Mutating an antibody against a Phyllobacteriaceae helix-turn-helix protein

Target sequence: MGEIIEAITAALNSGANVITALRDAYGYSIEDLSTTSGLAVSEVEDLEAGNIDPAKLARLTASLGLPEGLGQPEETGMPARLAS

Starting antibody Fv, numbered sequentially along each chain: VH: EVKLHQSGAELVNPGASVKISCKAPGYTITNSLIEWVKQRPGHGLEWIGEILPGYGSTNYNEKFKDKATFTADTSSNTAYMQLSSLTSDDSAVYYCAKTLFHYWGQGTTVTVSS VL: DIELTQSPSSMYASLGERVTITCKASQDVKINLNWFQQKPGKSPKTLIYHASKLHDGVPSRFSGSGSGQDYSLIISSLEFEDMGIYYCLQIFGDISTFGGGTKLELK

Predicted structure:
Amino acid sequence: MGEIIEAITAALNSGANVITALRDAYGYSIEDLSTTSGLAVSEVEDLEAGNIDPAKLARLTASLGLPEGLGQPEETGMPARLAS
Amino acid sequence: EVKLHQSGAELVNPGASVKISCKAPGYTITNSLIEWVKQRPGHGLEWIGEILPGYGSTNYNEKFKDKATFTADTSSNTAYMQLSSLTSDDSAVYYCAKTLFHYWGQGTTVTVSS
Amino acid sequence: DIELTQSPSSMYASLGERVTITCKASQDVKINLNWFQQKPGKSPKTLIYHASKLHDGVPSRFSGSGSGQDYSLIISSLEFEDMGIYYCLQIFGDISTFGGGTKLELK
Repeated sequence: MGEIIEAITAALNSGANVITALRDAYGYSIEDLSTTSGLAVSEVEDLEAGNIDPAKLARLTASLGLPEGLGQPEETGMPARLAS
Repeated sequence: EVKLHQSGAELVNPGASVKISCKAPGYTITNSLIEWVKQRPGHGLEWIGEILPGYGSTNYNEKFKDKATFTADTSSNTAYMQLSSLTSDDSAVYYCAKTLFHYWGQGTTVTVSS
Repeated sequence: DIELTQSPSSMYASLGERVTITCKASQDVKINLNWFQQKPGKSPKTLIYHASKLHDGVPSRFSGSGSGQDYSLIISSLEFEDMGIYYCLQIFGDISTFGGGTKLELK
């Protein structure tokens, strides 16, 4: 678990999308993430496309037992919903 | 060990409002999905809704959308649920939980006098 | 809403007995099903998430199984401290819903 979290964190720090980093680290498909998170496949695809809905990402990371806030946009800088 | 701490018991009059707090000492709640749950004797557990404090994102059970309001103060690391227009049906124990119900608060008993 | 039906609503069991509690969902929840224990006067405590994954600090005598609409919580060898009410919860839908509970009492 620690090695997987370190790999995901390193990928994120290098600018990778959070869903891409998760799929690479776990060997998961989009369908696997959809099943484990309860999100629709289209919602997981939206997250991987860079359309980060903070609540949906929070559900996905919580479902995987990952650290809270992993891959979230900065809380004060640019919350997508509040900035639009 | 994650512990959620809720505000204390409330005895309130019908028609009043109450505000219940929930915080996680030692953990930042900004990115924590906070769940709110109602429990009445004989009625089991009911999900009221959720908030993601750092973004103000909320999702309410339709049954409670005119009863409950979620807010948060990230500077004080505290989530809140306000219950309005209280009736005897609102007398219950209210819980907060986080991380899709992996961790629970101790509960807050609200008693609406009749 | 997705309805969860727990069976039985209450039961008596002896120390050391294998106990099985079931939860049936009104539609497929794709393993997004959790189990909780609640002792009198206490808050719920998470036991199982994703139908079968053991939450940290939960004794290994607890296990979960199931998929689709049919889920089970199993206590392999009942201990005195396991008395209480058990709830299932689905988090698949937009609205999370709880089962009605199963009260487990010492015989």

All structures and binding effects described here are computed, not measured.

1. Does the VL F92R variant bind the target more tightly than the starting design does? Result: Yes, it is predicted to bind more tightly. With Phe92 in CDR-L3, the antibody has no reliable modelled position on the target. Arg92 hydrogen-bonds to the backbone of target Ser34 and Leu39 and rests against Gly38. Exposed backbone plausibly suits a hydrogen-bond donor better than a phenyl ring. This variant becomes the parent, the best design so far and the base for the next mutation.

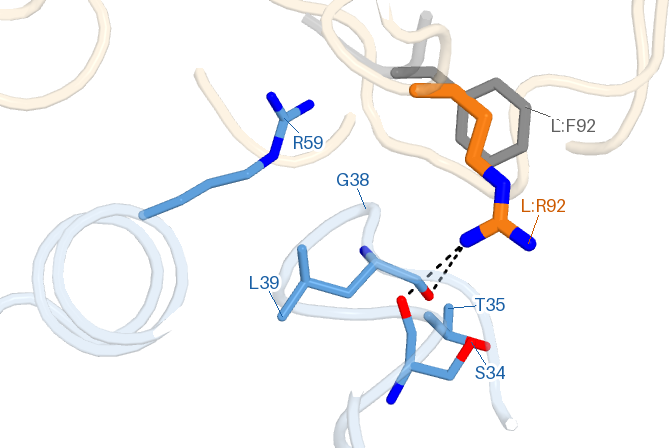
VL F92R near target Ser34, Gly38 and Leu39, with the old side chain gray, the new one orange and target residues blue. Dashes in these pictures mark polar contacts in a single prediction; only those that persist from model to model count as bonds in the text.

2. Consider VH L100N. Does it raise, lower, or preserve binding? Result: It lowers predicted binding sharply. Leu100, in CDR-H3, lies against Arg59, Ala62 and Ser63 on a target helix, whereas the variant cannot be placed with confidence. Asparagine is similar in size but polar, so the loss of nonpolar packing is a likely cause.

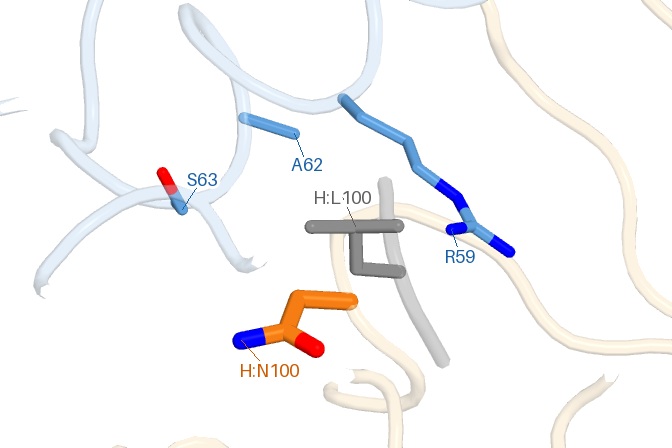
VH L100N with target Arg59, Ala62 and Ser63.

3. Is VL I91Y harmful or helpful? Result: Very harmful, according to the prediction. Ile91, in CDR-L3, hydrogen-bonds to target Arg59 through its backbone, and with tyrosine no dependable binding arrangement emerges. Tyrosine has the same backbone groups, so its bulky ring may be what disturbs the fit.

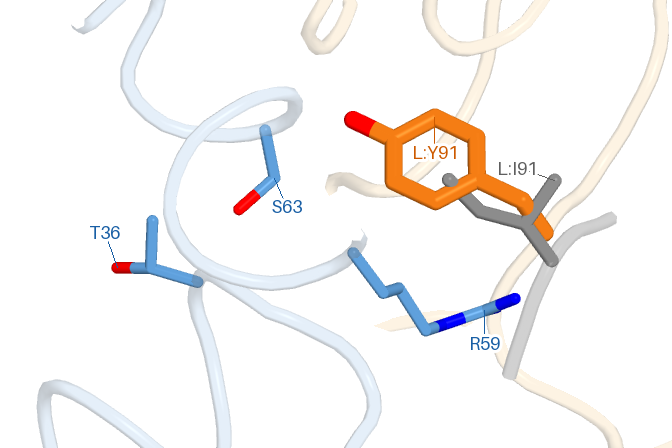
VL I91Y with target Thr36, Arg59 and Ser63.

4. Is VH G54A tolerated without loss of affinity? Result: Yes, computed affinity is about unchanged. The backbone of Gly54, in CDR-H2, hydrogen-bonds to target Thr76, while Ala54 only grazes Glu75. Elsewhere, VL Asn32 gains packing against target Gly38, and VL His50 loses its packing against target Ser63. These shifts may offset one another. The parent is kept.

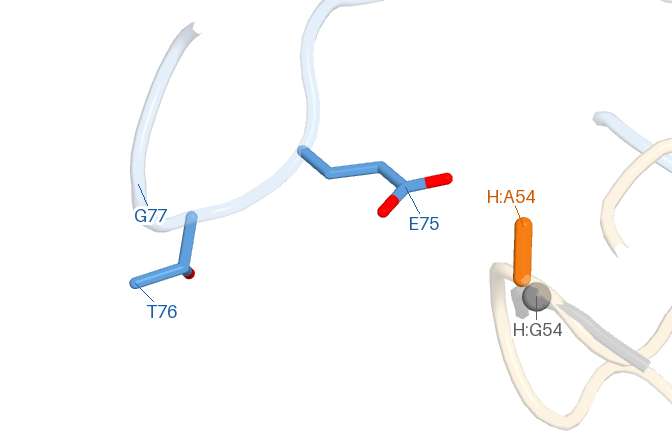
VH G54A with target Glu75, Thr76 and Gly77.

5. Could VL I91D cost the antibody some of its grip? Result: No, the modelled grip stays much as before. The backbone hydrogen bond from Ile91 to target Arg59 disappears, and Asp91 merely brushes Gly38 and Arg59, forming no salt bridge. Since aspartate is tolerated and tyrosine is not, size may matter more here than polarity. The parent retains Ile91.

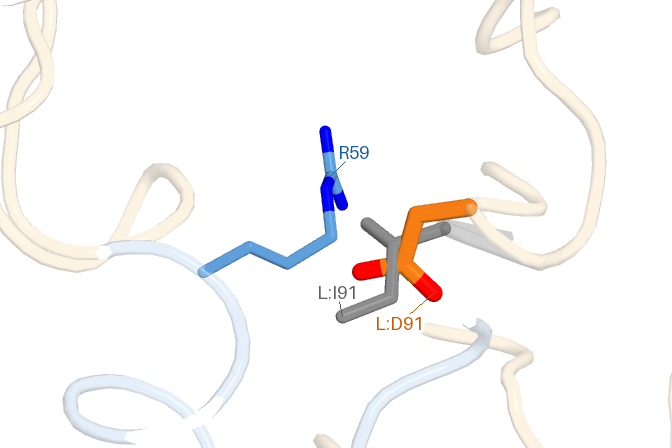
VL I91D with target Arg59.

6. Is the VH Y55T variant worse at binding than the parent? Result: Yes, it is predicted to be far worse. Tyr55, in CDR-H2, packs against target Pro54 and Gln72 and hydrogen-bonds to the backbone of Pro73. With threonine, the complex becomes uncertain. Aromatic rings pack well against proline, and threonine probably lacks both the surface and the reach to substitute.

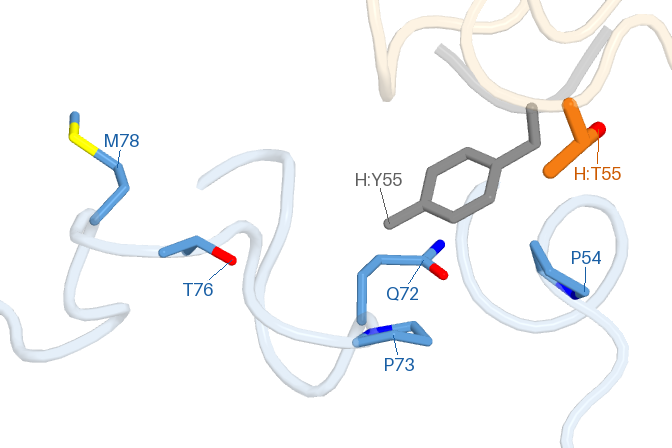
VH Y55T with target Pro54, Gln72 and Pro73.

7. Does the VL R92K variant bind more tightly than the parent does? Result: Yes, tighter binding is predicted. Lys92 gives up arginine's hydrogen bonds to the backbone of target Ser34 and Leu39, and only skims Gly38 and Arg59. However, the backbone of neighboring VL Gly93 now hydrogen-bonds to target Arg59 and to the backbone of Gly38. The slimmer lysine may let CDR-L3 settle into a better position while keeping its positive charge. This variant is the new parent.

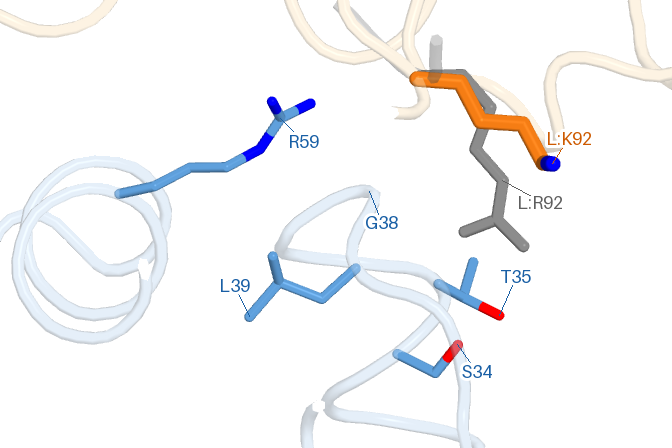
VL R92K with target Ser34, Gly38, Leu39 and Arg59.

8. Consider VH L100Q. Does it raise, lower, or preserve binding? Result: It greatly lowers computed binding. Leucine's packing against target Arg59, Ala62 and Ser63 gives way to a complex with no trustworthy arrangement. Glutamine is longer than asparagine yet fares similarly, which suggests that this helix face disfavors a polar amide at either length.

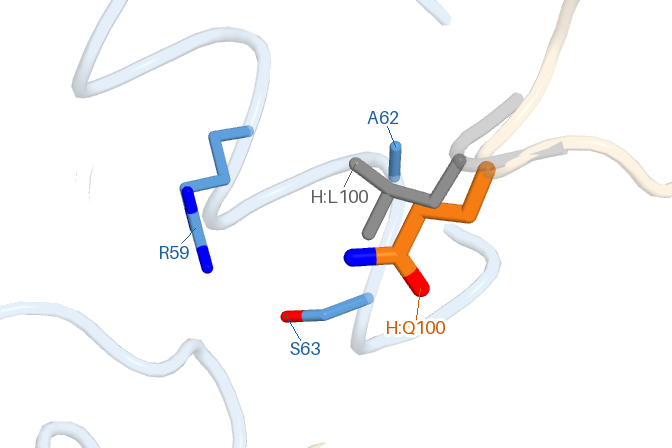
VH L100Q laid onto the parent's pose, with target Arg59, Ala62 and Ser63.

9. Is VL N32L harmful or helpful? Result: It is expected to be very harmful. Asn32, in CDR-L1, hydrogen-bonds to the backbone of target Thr35 and Gly38, where a helix gives way to a loop. The leucine variant finds no convincing position. Its side chain cannot form hydrogen bonds, and may leave those backbone groups covered but without partners.

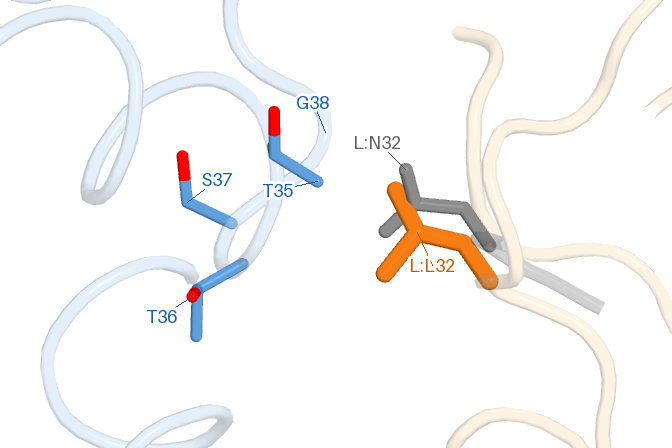
VL N32L with target Thr35, Thr36, Ser37 and Gly38.

10. Is VL K30E tolerated without loss of affinity? Result: No, predicted affinity falls. Lys30, in CDR-L1, makes only glancing contact with target Thr35, and Glu30 is similarly peripheral, beside Ser34 and Thr35. These contacts do not explain the loss. The target is acidic overall, so longer-range repulsion from the reversed charge is one possibility.

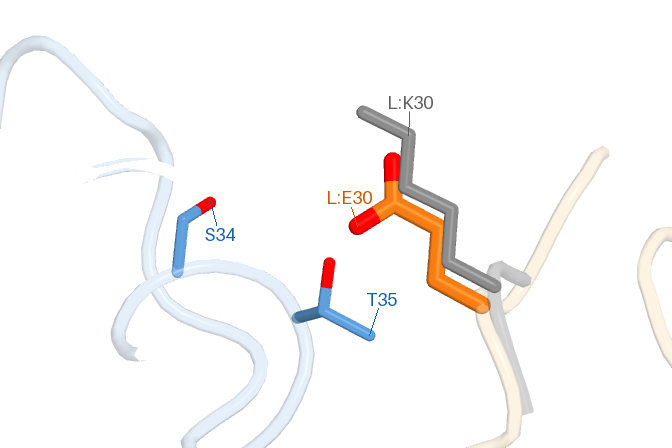
VL K30E with target Ser34 and Thr35.

11. Could VH L52F cost the antibody some of its grip? Result: Yes, the modelled grip loosens considerably. Leu52, in CDR-H2, sits against Pro54 and Ala58 on a target helix, while the phenylalanine variant has no well-defined placement. Both side chains are hydrophobic, so the larger, more rigid ring is probably a poor steric fit.

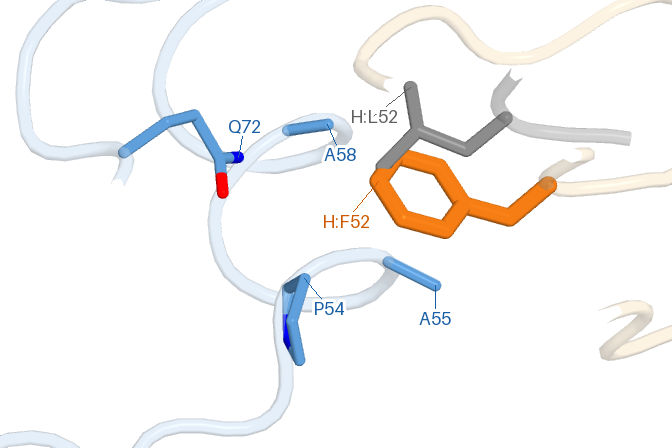
VH L52F with target Pro54, Ala55 and Ala58.

12. Is the VL N32Q variant worse at binding than the parent? Result: Yes, far worse by the computation. Glutamine keeps the amide with which Asn32 bonds to the backbone of target Thr35 and Gly38, yet no reliable complex results. Its extra methylene may push that amide out of register. Together with N32L, this suggests that both chemistry and length matter.

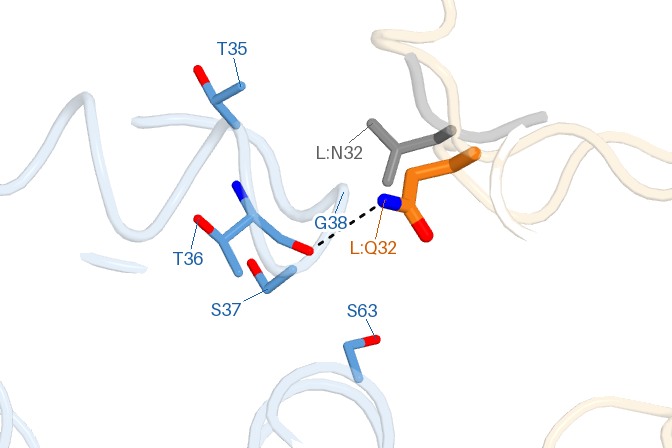
VL N32Q with target Thr35, Gly38 and nearby residues.

13. Does the VH Y55H variant bind more tightly than the parent does? Result: No, it is predicted to bind much less tightly. His55 packs against target Pro54 and Pro73, but lacks tyrosine's contact with Gln72 and its hydrogen bond to the Pro73 backbone. A ring alone seems insufficient. Histidine and threonine are both shorter than tyrosine, so its far-reaching hydroxyl may be important.

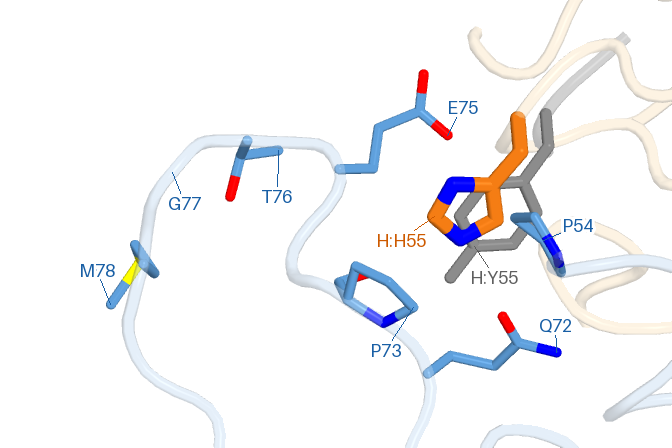
VH Y55H with target Pro54, Gln72 and Pro73.

14. Consider VL G93T. Does it raise, lower, or preserve binding? Result: It lowers modelled binding substantially. Thr93 keeps glycine's backbone hydrogen bond to target Arg59 but loses the one to the Gly38 backbone. A new hydrogen bond between VH Thr99 and target Glu68 does not make up the difference. A branched side chain may prevent the close approach or backbone shape that glycine permits.

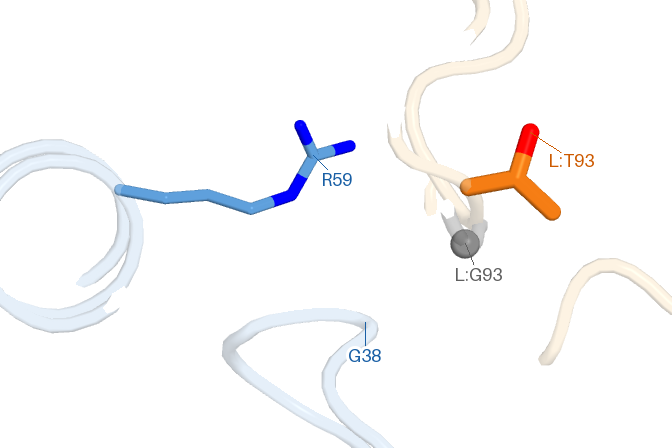
VL G93T with target Gly38 and Arg59.

15. Is VH N31Y harmful or helpful? Result: Helpful, according to the prediction. Asn31, in CDR-H1, lies against Glu68 and Gly69 in a target loop. Tyr31 keeps those contacts, extends to Gln72 and hydrogen-bonds to Glu75. Packing also appears between VH Leu33 and target Ala58, and between VH Leu52 and target Ala55. The loop seems to have room for a broad ring whose hydroxyl can reach a carboxylate. This variant becomes the parent.

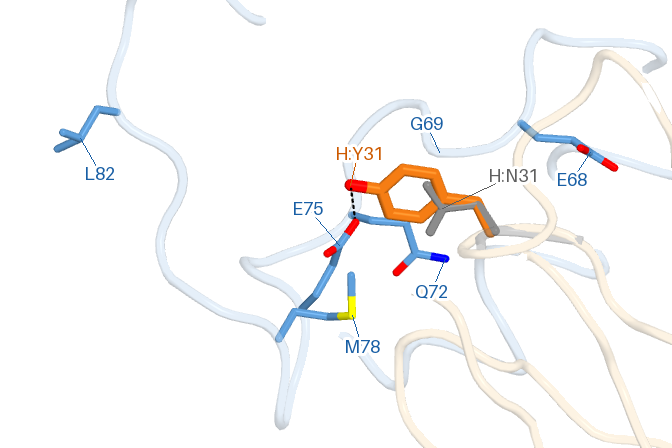
VH N31Y with target Glu68, Gly69, Gln72 and Glu75.

16. Is VH S57K tolerated without loss of affinity? Result: Yes, expected affinity stays about the same. Ser57, in CDR-H2, hardly meets target Ala55, whereas Lys57 forms a salt bridge with Asp53. Such a pair may gain little if it merely replaces favorable interactions with water. The parent keeps Ser57.

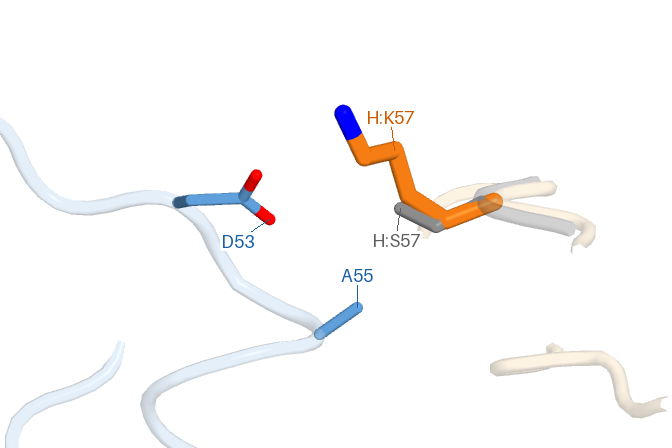
VH S57K with target Asp53 and Ala55.

17. Could VL G93T cost the antibody some of its grip now that the parent carries VH Tyr31? Result: Yes, the predicted grip loosens greatly. In the parent, the Gly93 backbone bonds to target Gly38 and Arg59, but this time the threonine variant cannot be positioned with any assurance. A loss in both backgrounds strengthens the inference that this spot favors glycine.

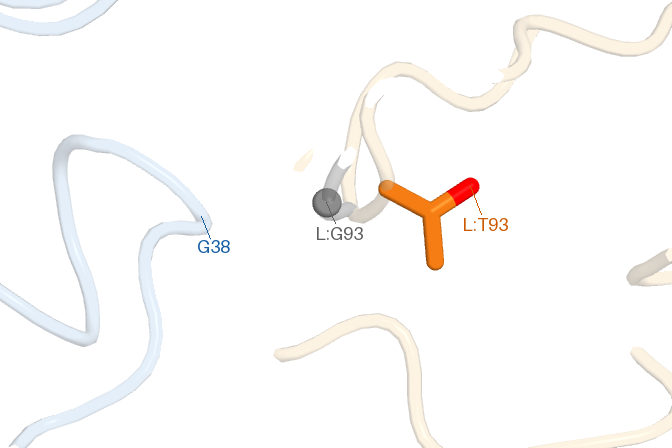
VL G93T with target Gly38.

18. Is the VH L33F variant worse at binding than the parent? Result: Yes, it is computed to be far worse. Leu33, in CDR-H1, packs against target Ala58 and Arg59, and with phenylalanine the binding arrangement is unresolved. As at VH position 52, an aromatic ring probably crowds a helix face that leucine already fits.

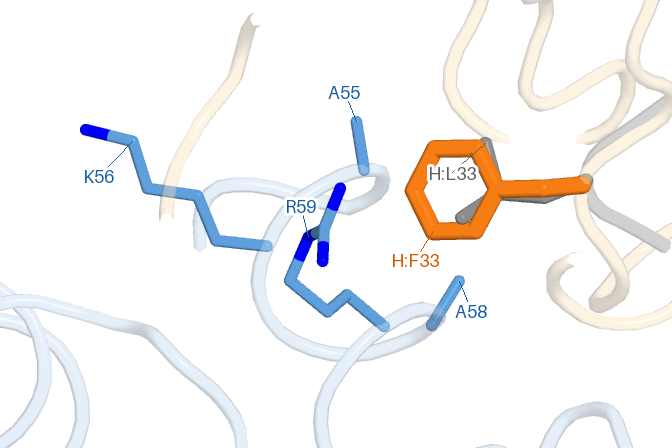
VH L33F laid onto the parent's pose, with target Ala55, Ala58 and Arg59.

The best design overall is variant 15, which differs from the start by VH N31Y and VL F92K. Its predicted binding is far better than the starting design's, although confidence in its modelled interface is only moderate.

Final sequence: VH: EVKLHQSGAELVNPGASVKISCKAPGYTITYSLIEWVKQRPGHGLEWIGEILPGYGSTNYNEKFKDKATFTADTSSNTAYMQLSSLTSDDSAVYYCAKTLFHYWGQGTTVTVSS VL: DIELTQSPSSMYASLGERVTITCKASQDVKINLNWFQQKPGKSPKTLIYHASKLHDGVPSRFSGSGSGQDYSLIISSLEFEDMGIYYCLQIKGDISTFGGGTKLELK

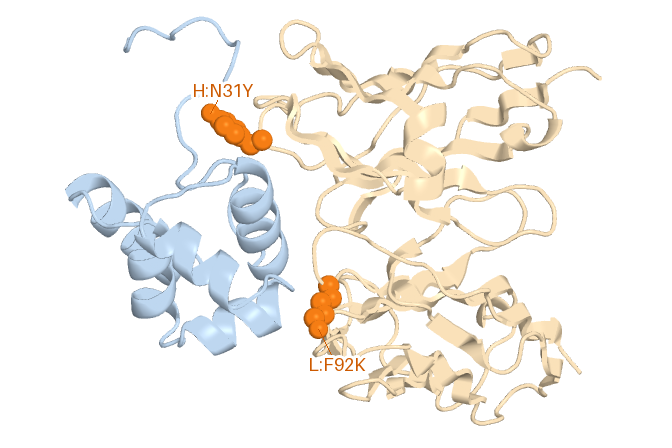
The whole final complex, with the target pale blue, the antibody pale orange and the side chains that differ from the start as orange spheres.

Against the target helix running from Pro54 to Ser63, the predictions favor medium-sized nonpolar side chains: leucine at VH positions 33, 52 and 100. They disfavor phenylalanine at 33 and 52, and polar amides at 100. Along the target loop from Glu68 to Glu75, they favor tyrosine at VH positions 31 and 55, where it combines packing with hydrogen bonding; the shorter residues tried do less well. Target Glu68 also forms a salt bridge with VH Lys98 and hydrogen bonds with VH Ser32 and Thr99, though these positions are untested.

Around target Thr35 to Gly38, the predictions favor precise hydrogen bonding to the backbone. That means asparagine at VL position 32 rather than leucine or glutamine, and glycine at VL position 93 rather than threonine. At VL position 92, lysine is preferred to arginine, and both to phenylalanine. The backbones of VL Ile91 and Gly93 engage target Arg59, and position 91 accepts aspartate but not bulky tyrosine. Glutamate in place of VL Lys30 is also best avoided, while alanine at VH position 54 and lysine at VH position 57 bring no clear predicted gain.